The target is SsrA-binding protein from unclassified Candidatus Omnitrophota.

Target sequence: MSQNPIATNRKARFNYFISDTFEAGIVLSGTEVKSIREGRVNLQDAYVRILGGEVYVVGMHISPYSHTENILRIDPIQSRKLLLHSQEIGKLAGLISKKGFTCLALSVYFKRGVVKLEIGVGKGKKQHDKRQVLKEKTHQREMKQALKKRPK

Starting binder: PSEAEILERLREAIIAFLARITKAAEKYISQEKEEKFEEYAENELKKLRERMSEIGVSEEMQDLHMADLREIVYDTKMYAKMKHEYRKANNQ

Structure prediction before any mutation:
């Protein structure tokens, strides 16, 4: 079955090494499903938490699209419960308990008429890689400043 | 009545309708009675359109809202089916 994602999380793939992925259902109202169908969804800041044995996506933005949705005043960034098989919840909990690991929302798509969320466990590269990127940018800026002092 | 009053009454009617649809979907879909849900939803859609007329919603806006609401009803049904599938797989 072909999975053409409605939205993807490019920021997550840039900042994390993704090792394990799962397919989850999402607890949504029909109004939220309609908005996703129209592409009104953003995953850039979306991550996954486990609280009391329940799995949630946090930071997933779903904005109203239609005349009907606009009058309902729905919170576009509210956390939403995810639906996973029991064995997957246990595996996910074990994976994200390791130091430096987290779970990100990677893509959202329709499968057989329902919304599914691809979530991925990954180890952040952002602390170490960000420092190295910043060090490189600083060196490049310093080199540019030195060159500006010379006749062109 | 003012446009603001019409909109607030419309919002209240749609919220009540969506609550009834969600409850009905959970009830009927969990019992694998999809056709009964569809019959219920169609009747509720008809009632809501009559309520929109009573509130003073223009026919053009009724058409727009009804189109949106039919999609929302379908998606509510499909979500209930997915939730039911996960519940069965997890023996809940």
């Amino acid at each position: 079955m072909s999975q053409n994602p409605i939205a993807t999380n490019r920021k997550a793939r840039f900042n994390y090494f993704i090792s394990d992925t799962f397919e989850a259902g999402i607890v949504l109202s029909g109004t939220e499903v309609k908005s996703i169908r129209e592409g009104r969804v953003n995953l850039q800041d979306a991550y996954v938490r486990i609280l009391g044995g329940e799995v949630y996506v946090v930071g997933m933005h779903i904005s109203p699209y239609s005349h009907t949705e606009n009058i309902l005043r729905i919170d576009p960034i509210q956390s939403r419960k995810l639906l996973l098989h029991s064995q997957e919840i246990g595996k996910l909990a074990g994976l994200i308990s390791k130091k430096g690991f987290t779970c990100l929302a990677l893509s959202v798509y329709f499968k057989r008429g329902v919304v599914k969320l691809e979530i991925g466990v990954g180890k952040g590269k952002k602390q170490h890689d960000k420092r190295q990127v910043l060090k490189e940018k600083t060196h490049q800026r310093e080199m540019k400043q030195a060159l500006k002092k010379r006749p062109k | 009545p003012s446009e603001a009053e019409i909109l607030e009454r419309l919002r209240e009617a749609i919220i009540a309708f969506l609550a009834r649809i969600t409850k009905a979907a959970e009830k009927y879909i969990s019992q694998e009675k999809e056709e009964k849900f569809e019959e219920y939803a169609e009747n509720e859609l008809k009632k809501l359109r009559e309520r929109m007329s009573e509130i003073g919603v223009s026919e053009e806006m009724q058409d727009l809202h009804m189109a949106d609401l039919r999609e929302i009803v379908y998606d509510t049904k499909m979500y209930a089916k997915m939730k039911h599938e996960y519940r069965k797989a997890n023996n809940q």

All structures and binding outcomes here are computed predictions, not measurements.

## Glutamate at 75

Would ordering p.Asp75Glu give me a better binder than the starting design?

No, an equivalent one is predicted. Asp75, on binder helix 3, rests against target Val33 and forms a salt bridge with target Arg37. The longer glutamate keeps both contacts and also reaches target Gly30, without evident benefit.

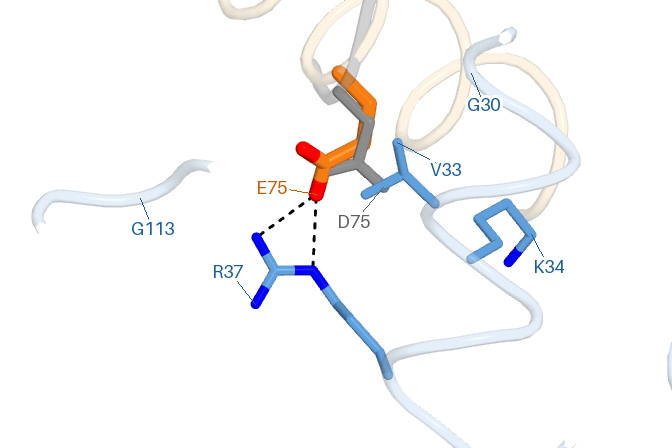
The p.Asp75Glu edit, old side chain gray and new orange, with target residues including Gly30, Val33 and Arg37 in blue. Here and below, any dashes link polar atoms that lie close in one sampled model; the discussion ignores those that don't recur across predictions.

## Arginine at 7

Should the p.Leu7Arg variant bind worse than the running best?

No, it is expected to bind about as well. Leu7, on binder helix 1, has no steady partner, and arginine only grazes target Ile71. Binder Leu18 and Lys83 gain contacts with target Leu72 and Leu83, respectively, to no net advantage.

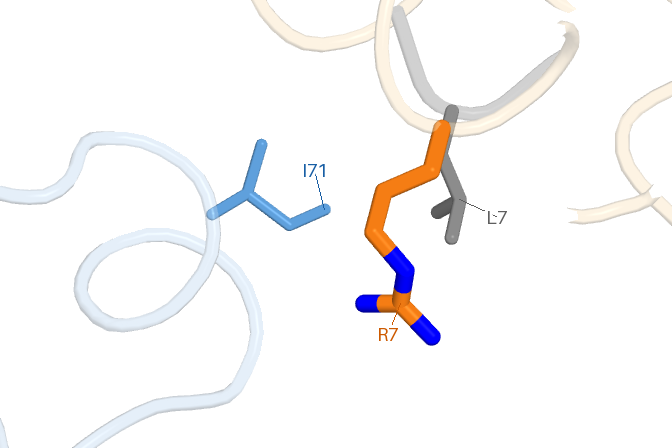
The p.Leu7Arg edit with target Ile71.

## Arginine at 79

Judge the p.Tyr79Arg variant: does binding drop?

Yes, predicted binding drops sharply. Binder Tyr79, on helix 3, lies against target Val27, whereas the arginine variant cannot be placed on the target with confidence. A charge may be poorly tolerated beside this nonpolar loop residue.

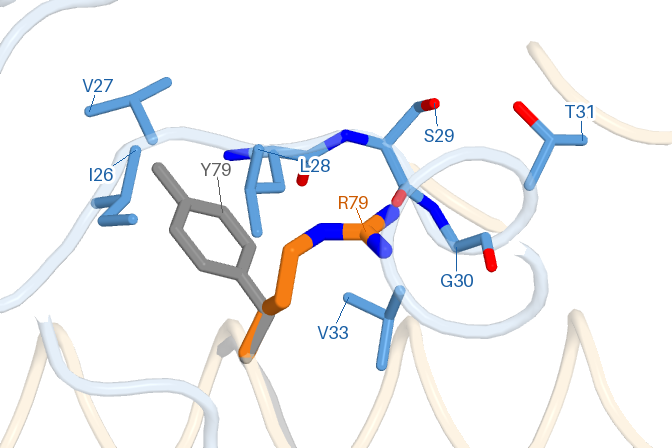
The p.Tyr79Arg variant laid onto the earlier design's pose, with target Ile26, Val27 and Leu28.

## Glutamine at 78

Would p.Met78Gln give me a better binder than I have now?

No, the two are predicted to be equivalent. Binder Met78 covers target Gly113 and Val114, which the more polar glutamine only brushes. The salt bridge from binder Glu8 to target Arg73 also disappears, suggesting that neither interaction is essential.

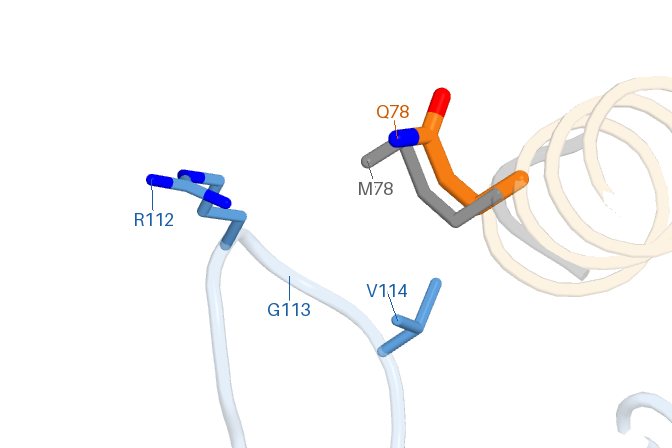
The p.Met78Gln edit with target Arg112, Gly113 and Val114.

## Asparagine at 8

Should we expect p.Glu8Asn to bind worse than the running best?

No, modelled binding is about the same. Neutral asparagine gives up binder Glu8's salt bridge with target Arg73 and finds no lasting replacement. That charge pair apparently contributes little.

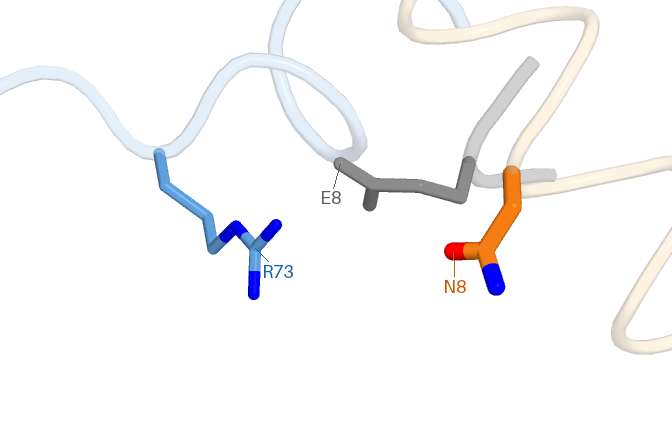
The p.Glu8Asn edit with target Arg73.

## Phenylalanine at 14

Consider p.Ile14Phe: does binding drop?

No, it holds steady in the prediction. Binder Ile14 touches target Thr68, and the larger ring extends to target Ile71 and Leu72. Binder Leu18 also meets that leucine, but the extra packing brings no clear gain.

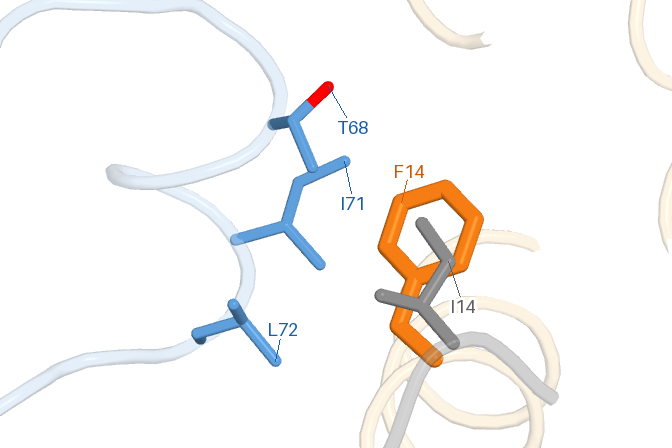
The p.Ile14Phe edit with target Thr68, Ile71 and Leu72.

## Serine at 86

Would ordering p.Tyr86Ser get me a better binder?

No, a far worse one is predicted. Binder Tyr86, on helix 3, nestles against target Gly25, Leu83, Leu84 and His85, and hydrogen-bonds to the target's Gly25 backbone and Lys116. With serine, no reliable placement emerges. It retains a hydroxyl but is probably too short to span this patch.

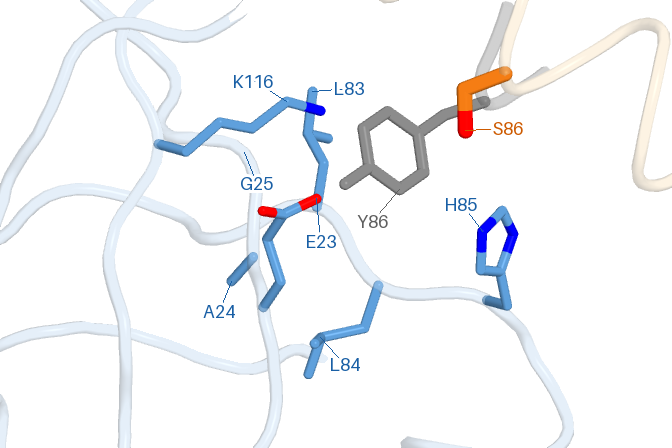
The p.Tyr86Ser variant laid onto the earlier design's pose, with target Gly25, Leu83, Leu84, His85 and Lys116.

## Alanine at 75

Should the p.Asp75Ala variant bind worse than the running best?

No, it is predicted to bind better, and it replaces the starting design as the running best. Alanine loses the salt bridge to target Arg37 but keeps target Val33 and adds Gly30. Glutamate also reached Gly30 without helping, so the benefit may come from placing a small, uncharged group where an acid would have to shed water.

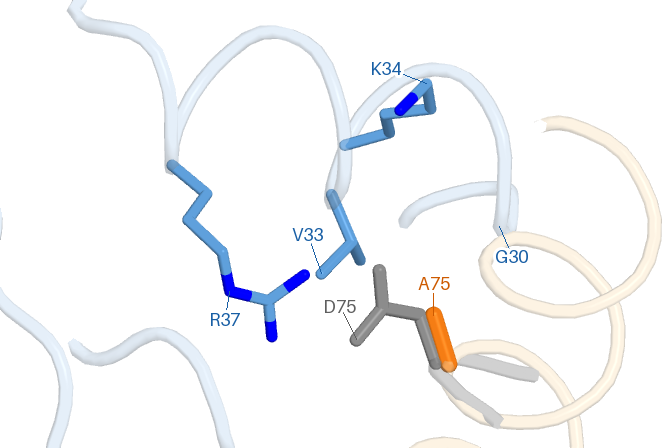
The p.Asp75Ala edit with target Gly30, Val33, Lys34 and Arg37.

## Leucine at 15

Judge p.Ile15Leu, added to the Ala75 design: does binding drop?

No, computed binding holds steady. Both side chains lean on target Leu72, which seems indifferent to the branching of these equally sized hydrophobic groups.

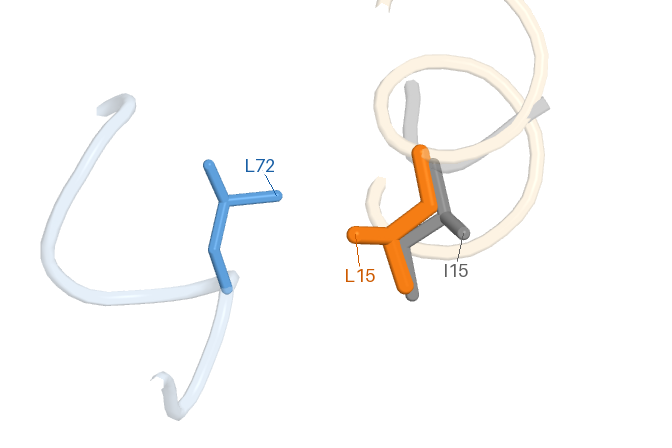
The p.Ile15Leu edit with target Leu72.

## Phenylalanine at 18

Would p.Leu18Phe improve on the binder I have now?

No, it is predicted to be much worse. Binder Leu18 contacts target Leu72 in the running best, as does phenylalanine. Elsewhere, binder Glu71 gains packing against target Lys34 while binder Asp68 loses it. Binder Tyr79 parts from target Leu28, and binder Asn90 loses a hydrogen bond to target Ser86. The bulky ring may shift how the whole binder sits.

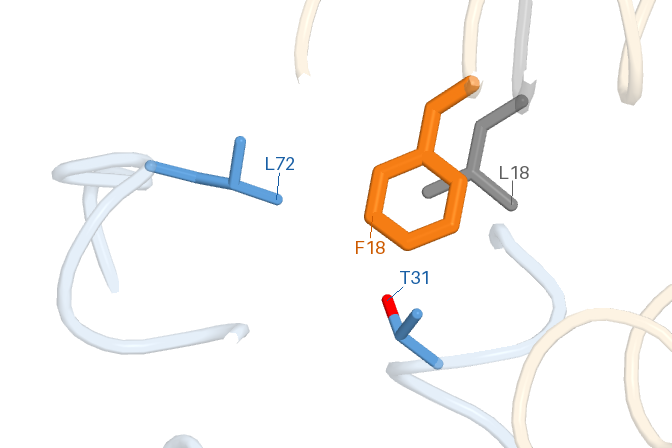
The p.Leu18Phe edit with target Thr31 and Leu72.

## Tryptophan at 90

Should p.Asn90Trp bind worse than the running best?

Yes, far worse, by the prediction. Binder Asn90 hydrogen-bonds to the backbone of target Leu84 and Ser86, and to that serine's side chain. Tryptophan lies against target His85 and Ser86 but makes none of those bonds, and binder Tyr79 loses target Leu28. Bulk seems a poor substitute for the amide's hydrogen bonding.

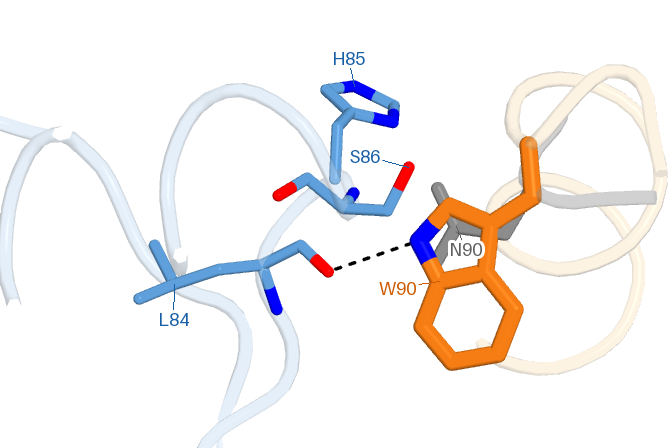
The p.Asn90Trp edit with target Leu84, His85 and Ser86.

## Lysine at 71

Take the p.Glu71Lys variant: does binding drop?

Yes, modelled binding falls steeply. Binder Glu71 forms a salt bridge with target Lys34, and the edit puts positive charge beside positive charge instead. Repulsion probably explains the fall. Binder Tyr79 also loses target Leu28, and binder Asn90 loses a hydrogen bond to target Ser86.

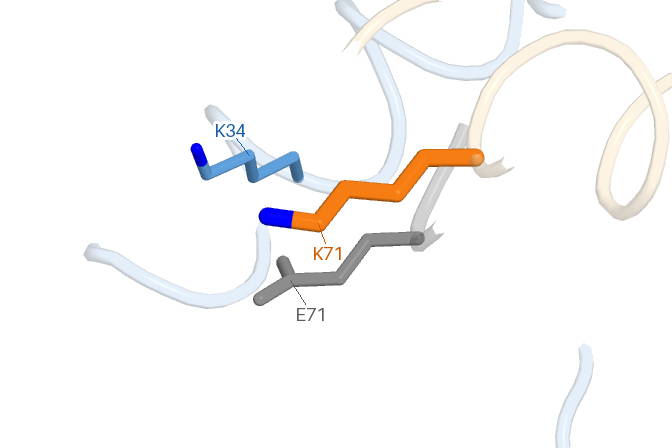
The p.Glu71Lys edit with target Lys34.

## Lysine at 86

Would ordering p.Tyr86Lys give me a better binder?

No, a much worse one is expected. Lysine touches target Leu84 and bonds to its backbone, but forfeits tyrosine's contacts with target Gly25, Leu83, His85 and Lys116. Nearby, binder Asn90 loses its backbone hydrogen bonds and its packing against target His85. Together with serine, this suggests that the site needs tyrosine's broad, hydroxyl-tipped ring.

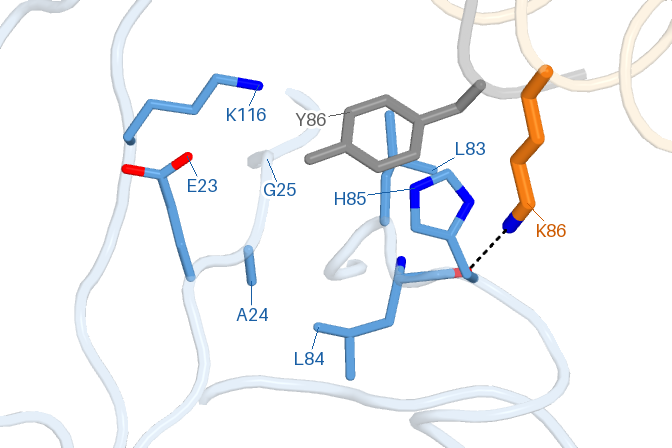
The p.Tyr86Lys edit with target Gly25, Leu83, Leu84, His85 and Lys116.

## Glutamine at 79

Should the p.Tyr79Gln variant bind worse than the running best?

No, it is predicted to bind far better, and Gln79 joins Ala75 in the running best. In the Ala75 design, binder Tyr79 hydrogen-bonds to the backbone of target Ile26 and contacts target Val27, Leu28 and Val33. Glutamine gives up Val27, keeps the rest and adds a hydrogen bond to the Leu28 backbone. Binder Glu71 also gains packing against target Lys34. A neutral amide can both donate and accept hydrogen bonds, which plausibly suits this stretch of backbone.

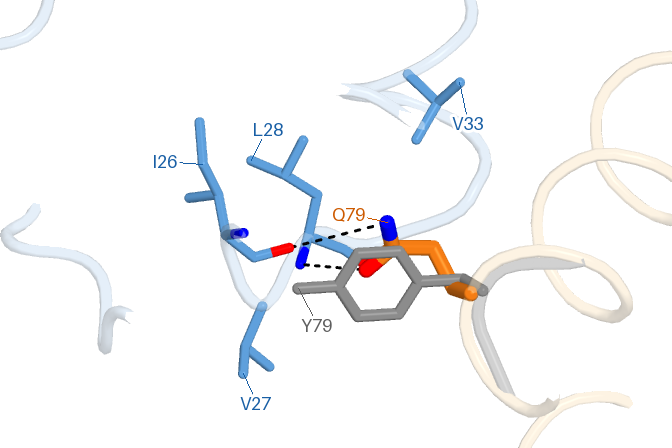
The p.Tyr79Gln edit with target Ile26, Val27, Leu28 and Val33.

## Glutamate at 64

Judge p.Leu64Glu: does binding drop?

No, predicted binding holds steady. Binder Leu64 only skims target His67, and glutamate stays equally loose against target His67 and Thr68. This position seems peripheral enough to accept a charge.

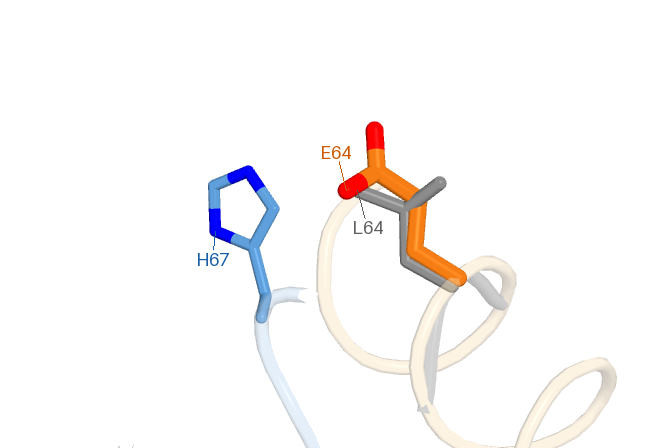
The p.Leu64Glu edit with target His67.

## Methionine at 10

Would p.Leu10Met get me a better binder?

No, a comparable one is predicted. Binder Leu10 sits against target Ile71, while the more flexible methionine hardly meets it. Close packing here appears dispensable.

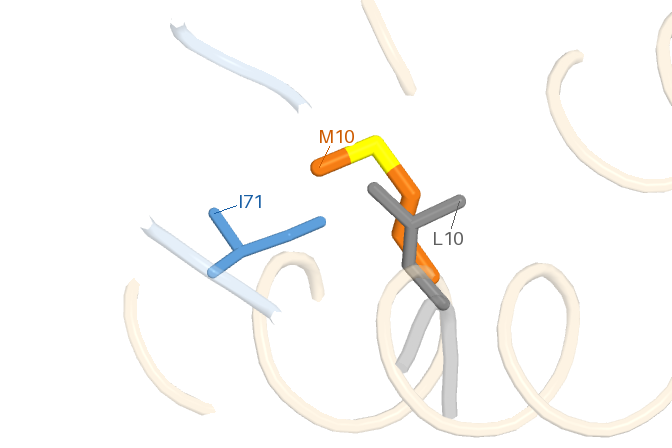
The p.Leu10Met edit with target Ile71.

## Aspartate at 79

Should p.Gln79Asp bind worse than the running best?

Yes, computed binding is far worse. Aspartate keeps the hydrogen bond to the target's Leu28 backbone but loses the one to Ile26, along with the packing against Leu28 and Val33. It is shorter, charged and unable to donate a side-chain hydrogen bond, any of which may account for the loss.

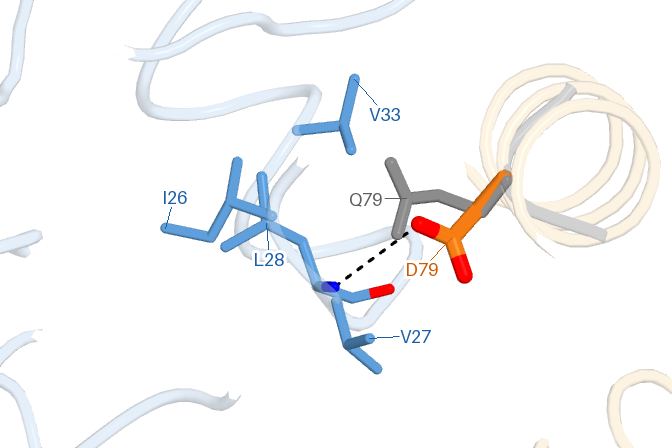
The p.Gln79Asp edit with target Ile26, Val27, Leu28 and Val33.

## Aspartate at 61

Consider p.Met61Asp: does binding drop?

No, it is expected to hold steady. Binder Met61 rests on target His67, which the shorter aspartate scarcely reaches, and binder Leu18 loses touch with target Leu72. Neither contact appears critical.

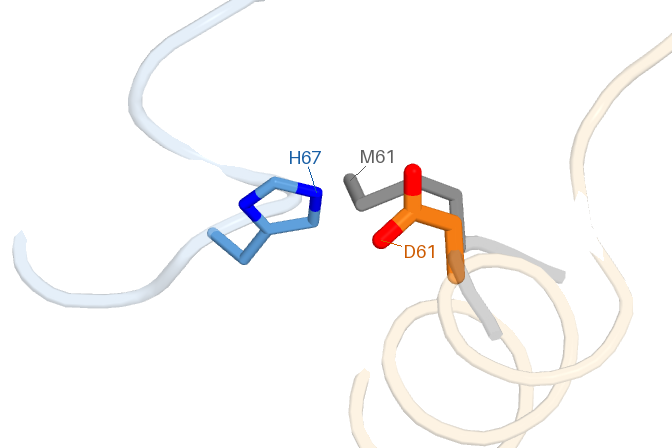
The p.Met61Asp edit with target His67.

## What this target wants

The overall best is p.Asp75Ala/p.Tyr79Gln, with a confidently modelled interface and far better predicted binding than the start.

Its sequence: PSEAEILERLREAIIAFLARITKAAEKYISQEKEEKFEEYAENELKKLRERMSEIGVSEEMQDLHMADLREIVYATKMQAKMKHEYRKANNQ

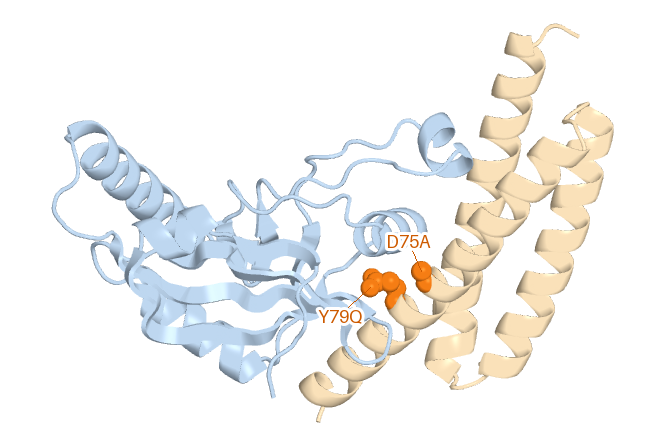
The final complex, target pale blue and binder pale orange, with the side chains changed by p.Asp75Ala/p.Tyr79Gln as orange spheres.

The predictions favor an interface carried by binder helix 3: glutamine at 79 for the target's Ile26 and Leu28 backbone, tyrosine at 86 across the patch around target Gly25, and asparagine at 90 for target Leu84 and Ser86. They also favor small, neutral alanine at 75 and an acid at 71 facing target Lys34. Binder His65, Asp68, Leu69 and Ile72 contact the target too, but their preferences are untested.

Binder positions 7, 8, 10, 14, 15, 61, 64 and 78 tolerate the edits tried without improving. The predictions argue against a charged residue at 79, positive charge at 71, loss of the ring at 86, and bulky aromatics at 18 or 90.